The target was a bacterial KANL3/Tex30 alpha/beta hydrolase-like domain-containing protein, possibly a single domain of it.

Target sequence: MNTFILPGYSSSNKEWLEQCSTSISVDGFIRPVYWDHWKDEKEIFDAKEKANLIARHSKGDKVNIIAKSIGTIVASLVINQIPDQINKVIFCGIPLNDINSLEKKIILDSIAKIDKAKIICLQNNKDPHGDESQVKDFLSDSIEIKIKEADNHSYNYFKDFNDFLNS

Starting nanobody, numbered sequentially rather than by an antibody scheme: QVQLVEYGGGSVQAGGYLRLSCVASGSISSISSTGWYRQAPGKERELVASIFRSGLTEYADSVKGRFTISRDNAKNTVYLQMNSLKPEDTAVYYCAAIRFGLQSKIYWGQGTQVTVSS

Predicted starting complex, target first:
């Protein structure tokens, strides 16, 4: 079992990634993913390239995914490539205010390829990147949405992550 | 490509105010958000405020209630109104625009110096 942790875009997410990595307790390997543009700001972030690398790394093994913000696009591309290998997926902070109809369709297509019991969305109700009403309209009743009382994009809900991954 | 030019930096006494402007040009229709970052000497560049295409805003805790970000779409300009300035607000302020999605990139302006004297 490989558990991939896919952070948000900015390098400030490095702290979240490391805290999440040390807080998760699941069988197998914990795979925190560091984005290349954190080291070289000339790098263009290419979600399909990142998803291809993750799918290749997971060959033959079951996969958990914890994905935040831009990481939810990468996760969706991974799910679309290897749906039969997906064990459990956590989305947090789907960046609905930042993405277009193509990226939105990619996310919805990915959710449709796996059992809805395998995926949960954690959502801060006043997240500036996409609020409670936006995420509920977008996902409808396709998967479980767990609402949190917060006005930020931080998602430090590591206990909830463990509870879902071990459920 | 996106080009960003900052205006309005300068020197001011503590308790004063400044207004920064960021004028965007080029392929701006794909921009998801525009914001202000700052970098003081010897420190990391930090987010100050962002405004999303939707009109929603985000602020660093250190500036909430003192700074206001706004946008004029007709002029492709984003503003940062900085009130109740403190010496710790002294930094180079950078405008940044983010194209977010399948290919994501941040575009930076040249920066404008803000100096707050005690």

All structures and binding outcomes described here were computed, and none was measured experimentally.

With S54M, L102F and I106L applied to the starting nanobody, which served as the first template, predicted binding was greatly reduced. In the template, Leu102 of CDR3 packed against the target's Leu102, Glu103 and Ile106 and made backbone hydrogen bonds to its Ala47 and Glu103. The binder's Ser54 (CDR2) and Ile106 (CDR3) only grazed target Asn97 and Tyr9, respectively. Phenylalanine may have been too bulky at position 102, but the mutant could not be placed reliably and no substitution could be singled out.

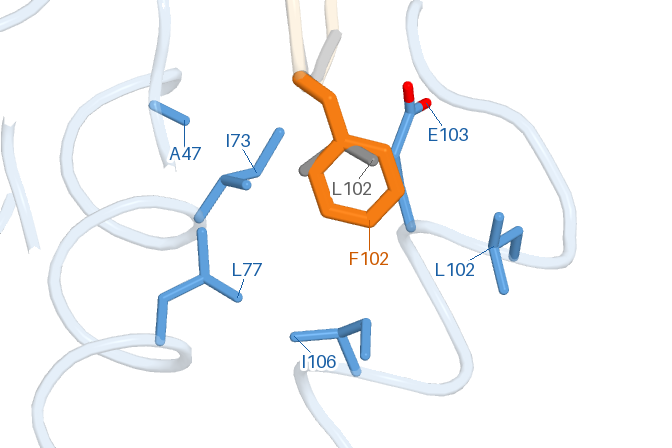
L102F is shown among target Ala47, Leu102, Glu103 and Ile106, with the old side chain in gray, the new one in orange and target residues in blue. Throughout, dashed lines are the polar contacts of just the one model drawn; the text goes by what most predictions agree on, which may be fewer bonds.

The I106T mutant was predicted to have much higher affinity. Whereas isoleucine had scarcely reached target Tyr9, threonine hydrogen-bonded to it through both backbone and side chain. Threonine keeps the branched shape of isoleucine but adds a hydroxyl, which probably suited the polar end of the tyrosine. This mutant became the template.

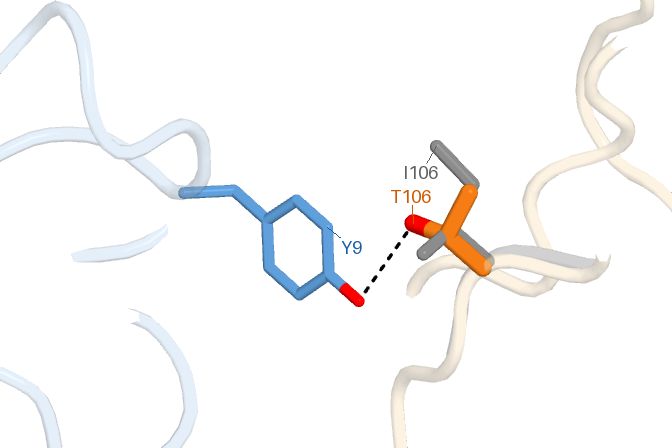
I106T is shown beside target Tyr9.

Carrying F100D and L102Y, the binder was expected to bind far less readily. Phe100 of CDR3 had rested on a largely nonpolar patch formed by target Tyr9, Ile70, Pro95, Asp98 and Ile99. Aspartate would bring a negative charge there, close to Asp98, while tyrosine would again put a ring in place of the binder's Leu102. Either could have been responsible, as no dependable pose emerged, and the template was kept.

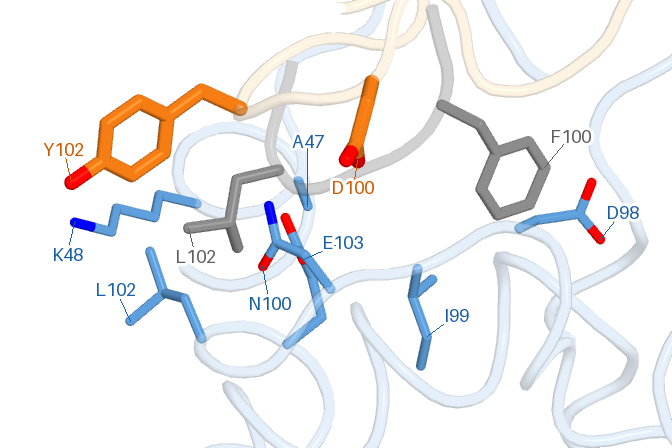
L102Y and F100D are superimposed on the template's pose, near target Ala47, Asp98, Ile99 and Glu103.

Introducing L56N, G101S and S104D sharply lowered the computed affinity, and the mutant was discarded. In the template's CDR3, Ser104 packed on target Tyr9 and Phe45 and paired its backbone with that of Phe45, while Gly101 lay just within reach of target Phe45, Ile70, Ile73 and Glu103. Leu56 of CDR2 brushed target Asn97 and Pro128. A charge against the aromatic rings, or a side chain replacing glycine, might have dislodged CDR3, although the modelled complex was too uncertain to tell.

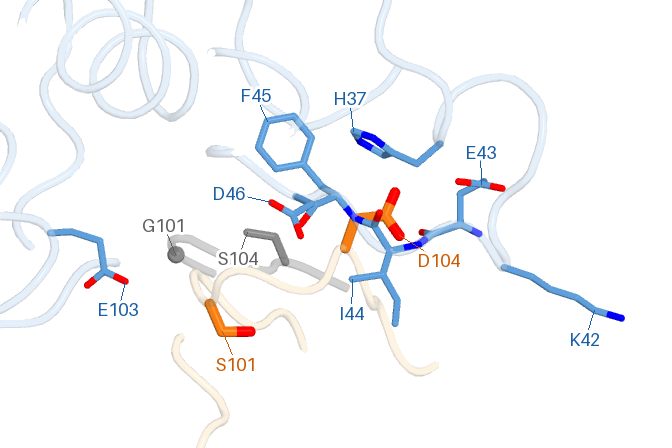
S104D and G101S are overlaid on the template's pose, near target Ile44, Phe45, Asp46 and Glu103.

With I31L, K105R and T106I applied, binding was predicted to weaken. Position 31 of CDR1 made no stable contact with either side chain, and Arg105 of CDR3 packed on target Ile44, which lysine had only skimmed. Ile106 retained the backbone hydrogen bond to target Tyr9 but lost that of the hydroxyl, and Phe100 drew away from target Pro95 and Ile99. Reversing the favorable I106T substitution was the likeliest cause, and the template stood.

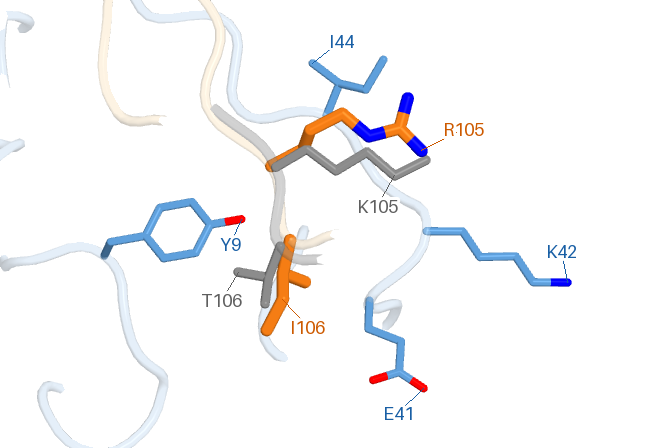
K105R and T106I are shown with target Tyr9, Glu41, Lys42 and Ile44.

On its own, K105R was essentially neutral for predicted affinity and was not adopted. Lysine had made marginal contact with target Tyr9 and Ile44, whereas arginine formed a backbone hydrogen bond to Tyr9. Either long, basic side chain seemed acceptable, which argued against arginine as the source of the preceding loss.

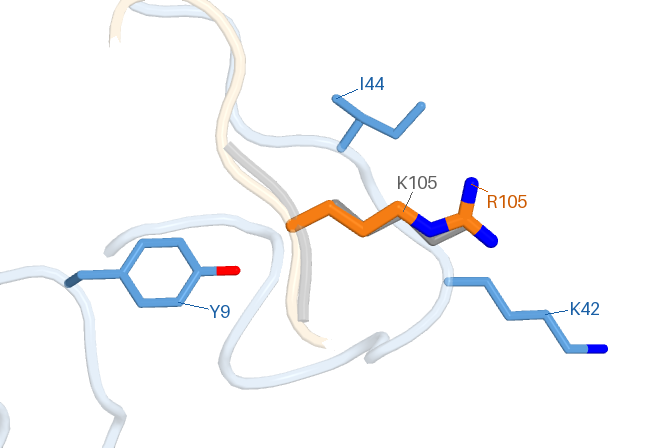
K105R is shown near target Tyr9, Lys42 and Ile44.

Bearing S54A and L102I, the binder was expected to bind about as before, so the template was unchanged. Alanine gave up the faint contact of Ser54 with target Asn97. Ile102 preserved the backbone hydrogen bonds and the packing on target Glu103 and Ile106, while exchanging target Leu102 for Lys48. This helical site apparently accepted another aliphatic residue of the same size.

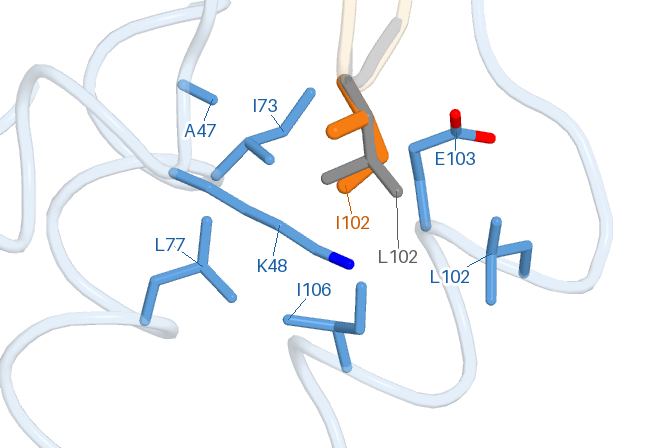
L102I is shown among target Ala47, Lys48, Leu102, Glu103 and Ile106.

Introducing R53K into CDR2 left the computed affinity much the same, and the substitution was not retained. Neither residue engaged the target consistently, and the positive charge was conserved.

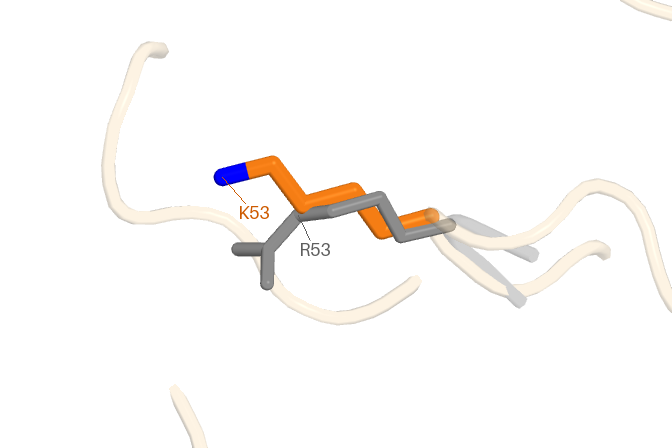
R53K is shown with no target residue close enough to be drawn.

With S32H, S54A and S104V applied, predicted binding was reduced. His32 of CDR1 still packed on target Asp98 but hydrogen-bonded to its side chain instead of its backbone. Ala54 packed on target Pro128, and Val104 kept the contacts of serine. The pose shifted, however, and Arg53 gained a salt bridge with target Asp98 and contacts with Asn97. Meanwhile, Phe52 lost its packing on target Pro128, the binder's Leu102 its packing on Glu103, and Thr106 its backbone bond to Tyr9. The larger residues at 32 or 104 may have displaced the binder, and the template was retained.

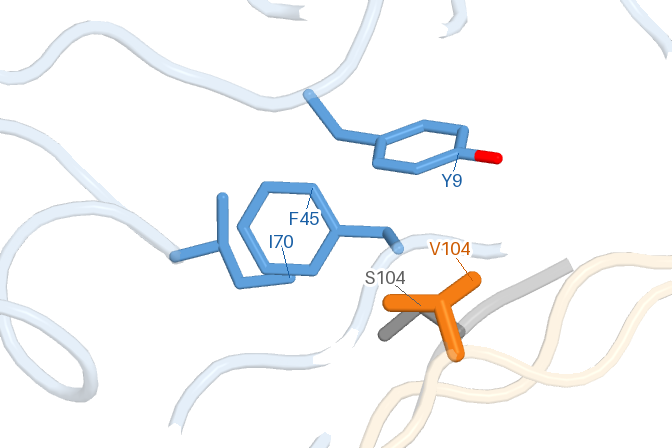
S104V is shown against target Tyr9, Phe45 and Ile70.

The combination of F52Y, F100P and T106D was strongly detrimental to predicted affinity and was set aside. Phe52 of CDR2 had packed on target Asp98, Pro128 and His129, Phe100 had covered the nonpolar patch, and Thr106 had bonded to Tyr9. Proline could have distorted CDR3, and aspartate may have been a poor replacement for a neutral hydroxyl, but no credible pose was available to test either explanation.

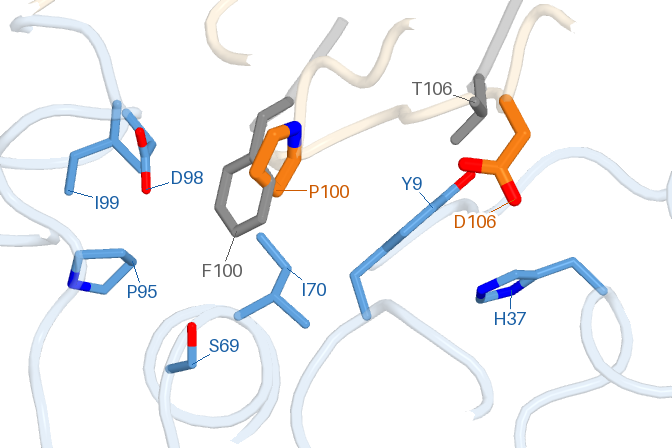
F100P and T106D are shown with target Tyr9, Ile70, Pro95, Asp98 and Ile99.

Carrying S32F, F100Y and T106Q, the binder was predicted to bind much less readily, leaving the template in place. Phe32 packed on target Asp98 without the hydrogen bond of serine, and Tyr100 kept the contacts of phenylalanine except that with target Ile99. Gln106 packed on target Tyr9 and retained the backbone bond but not the side-chain one. The lost hydrogen bonds plausibly outweighed the new packing of the binder's Gln103 on target Ile44 and Asp46.

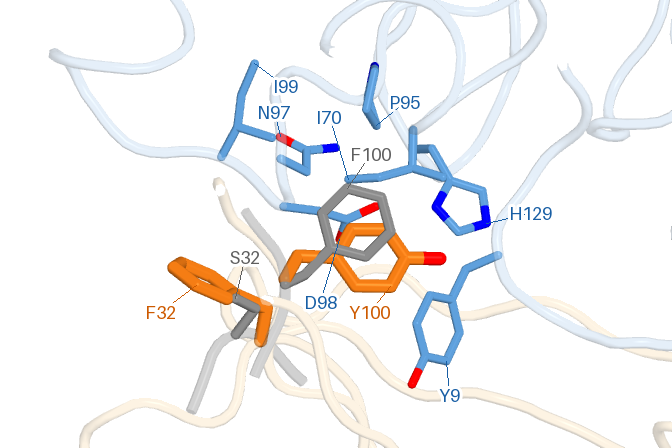
F100Y and S32F are shown near target Tyr9, Ile70, Pro95, Asp98 and Ile99.

Introducing Q103L into CDR3 roughly preserved the modelled affinity, and the template was kept. A hydrogen bond to target Asp46 gave way to packing on Ile44 and Asp46, so polar and nonpolar contacts appeared interchangeable here.

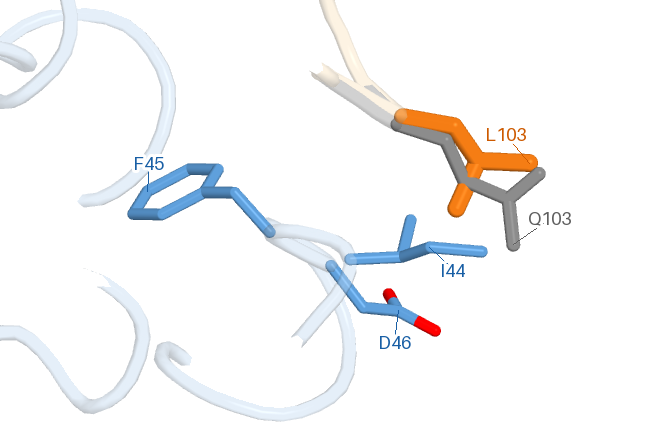
Q103L is shown beside target Ile44, Phe45 and Asp46.

With F100L and K105R applied, predicted binding was enhanced, and this mutant became the template. Leu100 packed only on target Tyr9 and Asp98, and Arg105 packed on Ile44. Arg53 and Ser54 gained hydrogen bonds to the backbones of target Asn97 and Pro128, respectively, while Ser32 lost its bond to Asp98. The binder's Leu102 traded target Leu102 for Lys48. Since K105R alone had been neutral, F100L probably drove the gain, alone or together with arginine, perhaps because a smaller hydrophobic residue let CDR2 settle closer.

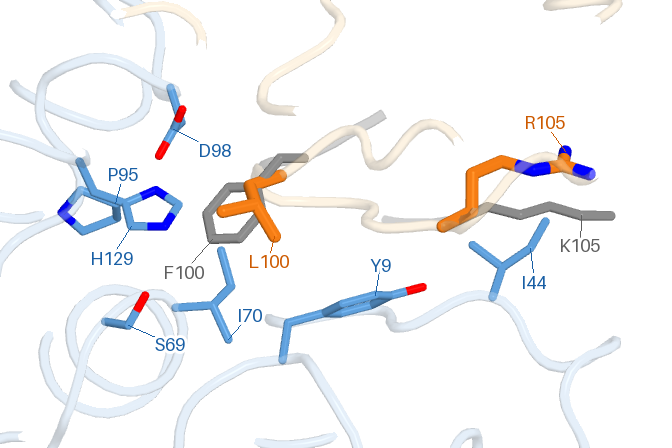
F100L and K105R are shown with target Tyr9, Ile44, Ile70 and Asp98.

The S54I and G101E mutant was predicted to have far lower affinity and was not carried forward. Ile54 packed on target Asn97 but forfeited the bond to Pro128, and Glu101 placed a negative charge near target Glu103. Phe52 lost contact with target Pro128, and the binder's Leu102 moved from Lys48 back to the target's Leu102. Charge repulsion in a confined space was a plausible cause, which a restored Ser32 hydrogen bond and packing of Gln103 on target Asp46 did not offset.

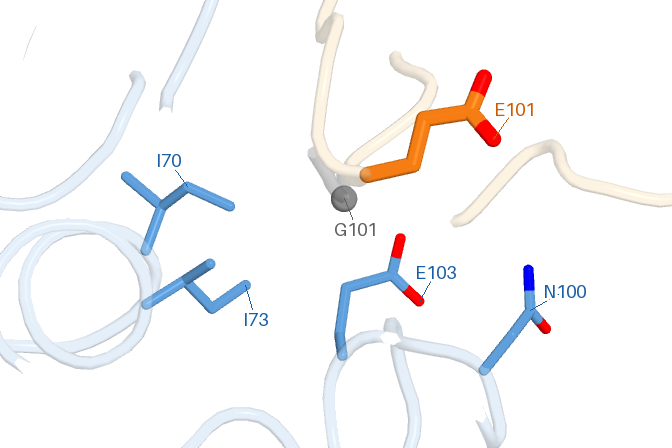
G101E is shown near target Ile70, Ile73, Asn100 and Glu103.

Bearing S104L alone, the binder was expected to bind far less readily, and the template was retained. The mutant had no well-defined pose. Serine had fitted against target Tyr9 and Phe45 while pairing with the Phe45 backbone, and leucine was probably too large to allow that approach. The earlier losses in mutants containing Asp104 or Val104 were consistent with this reading.

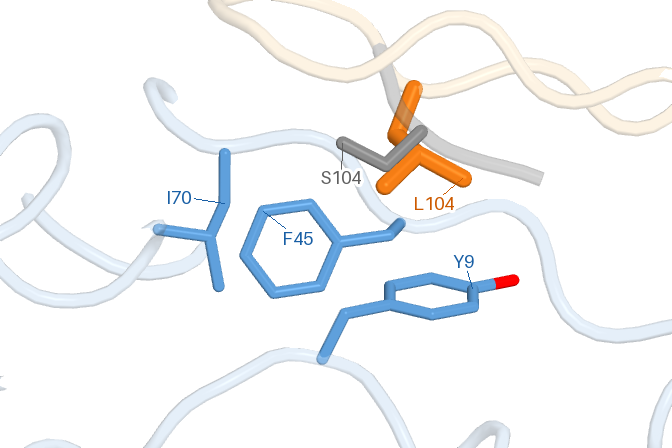
S104L is shown with target Tyr9, Phe45 and Ile70.

Introducing S54N, L56S and E58K into CDR2 raised the predicted affinity, and all three were adopted. Asn54 packed on target Pro128 instead of hydrogen-bonding to its backbone, Ser56 loosened the contact leucine had made with that proline, and position 58 had no lasting contact before or after. These contacts did not explain the gain. A more positive CDR2 might have complemented nearby acidic target residues, but no substitution was tested alone.

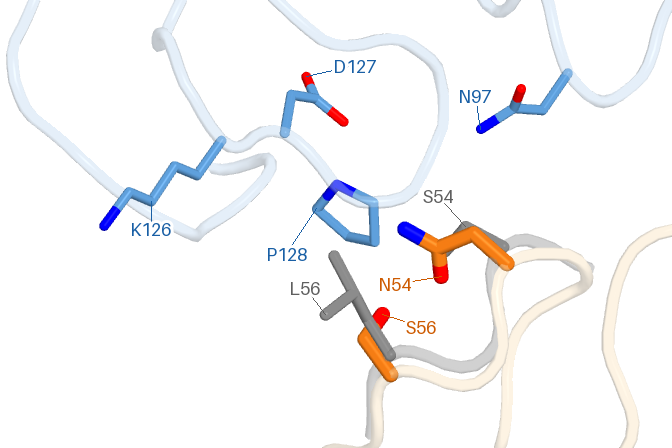
S54N and L56S are shown near target Asn97, Lys126, Asp127 and Pro128.

This mutant was the best design overall. It carried S54N, L56S, E58K, F100L, K105R and I106T, had a confidently modelled interface, and was predicted to bind far better than the starting nanobody.

Final sequence: QVQLVEYGGGSVQAGGYLRLSCVASGSISSISSTGWYRQAPGKERELVASIFRNGSTKYADSVKGRFTISRDNAKNTVYLQMNSLKPEDTAVYYCAAIRLGLQSRTYWGQGTQVTVSS

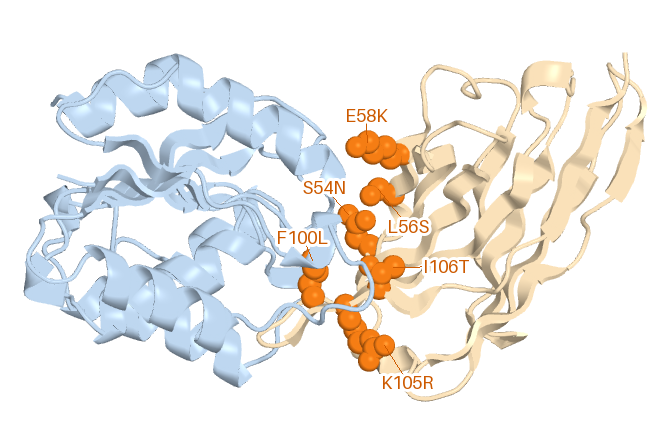
The whole final complex is shown with the target in pale blue, the binder in pale orange and the side chains that differ from the start as orange spheres.

Taken together, the predictions favored an interface carried by CDR3, with backbone hydrogen bonds to target Phe45 and Ala47 and several residues gathered around target Tyr9. The clearest preferences were for threonine at binder position 106, bonding to Tyr9, and a small serine at 104. Leucine was favored at 100, at least alongside Arg105, glycine at 101, and leucine or isoleucine at 102, while position 103 accepted glutamine or leucine. In support, the binder's Phe52 and Asn54 packed on target Pro128, Arg53 bonded to Asn97, Ser32 lay against Asp98, and framework Arg45 formed a salt bridge with Glu41. The predictions argued against bulk at 104 and loss of the hydroxyl at 106. Less certainly, because they appeared only in combinations, they also disfavored large rings at 32 or 102, proline or tyrosine at 100, and acidic residues at 100, 101, 104 or 106.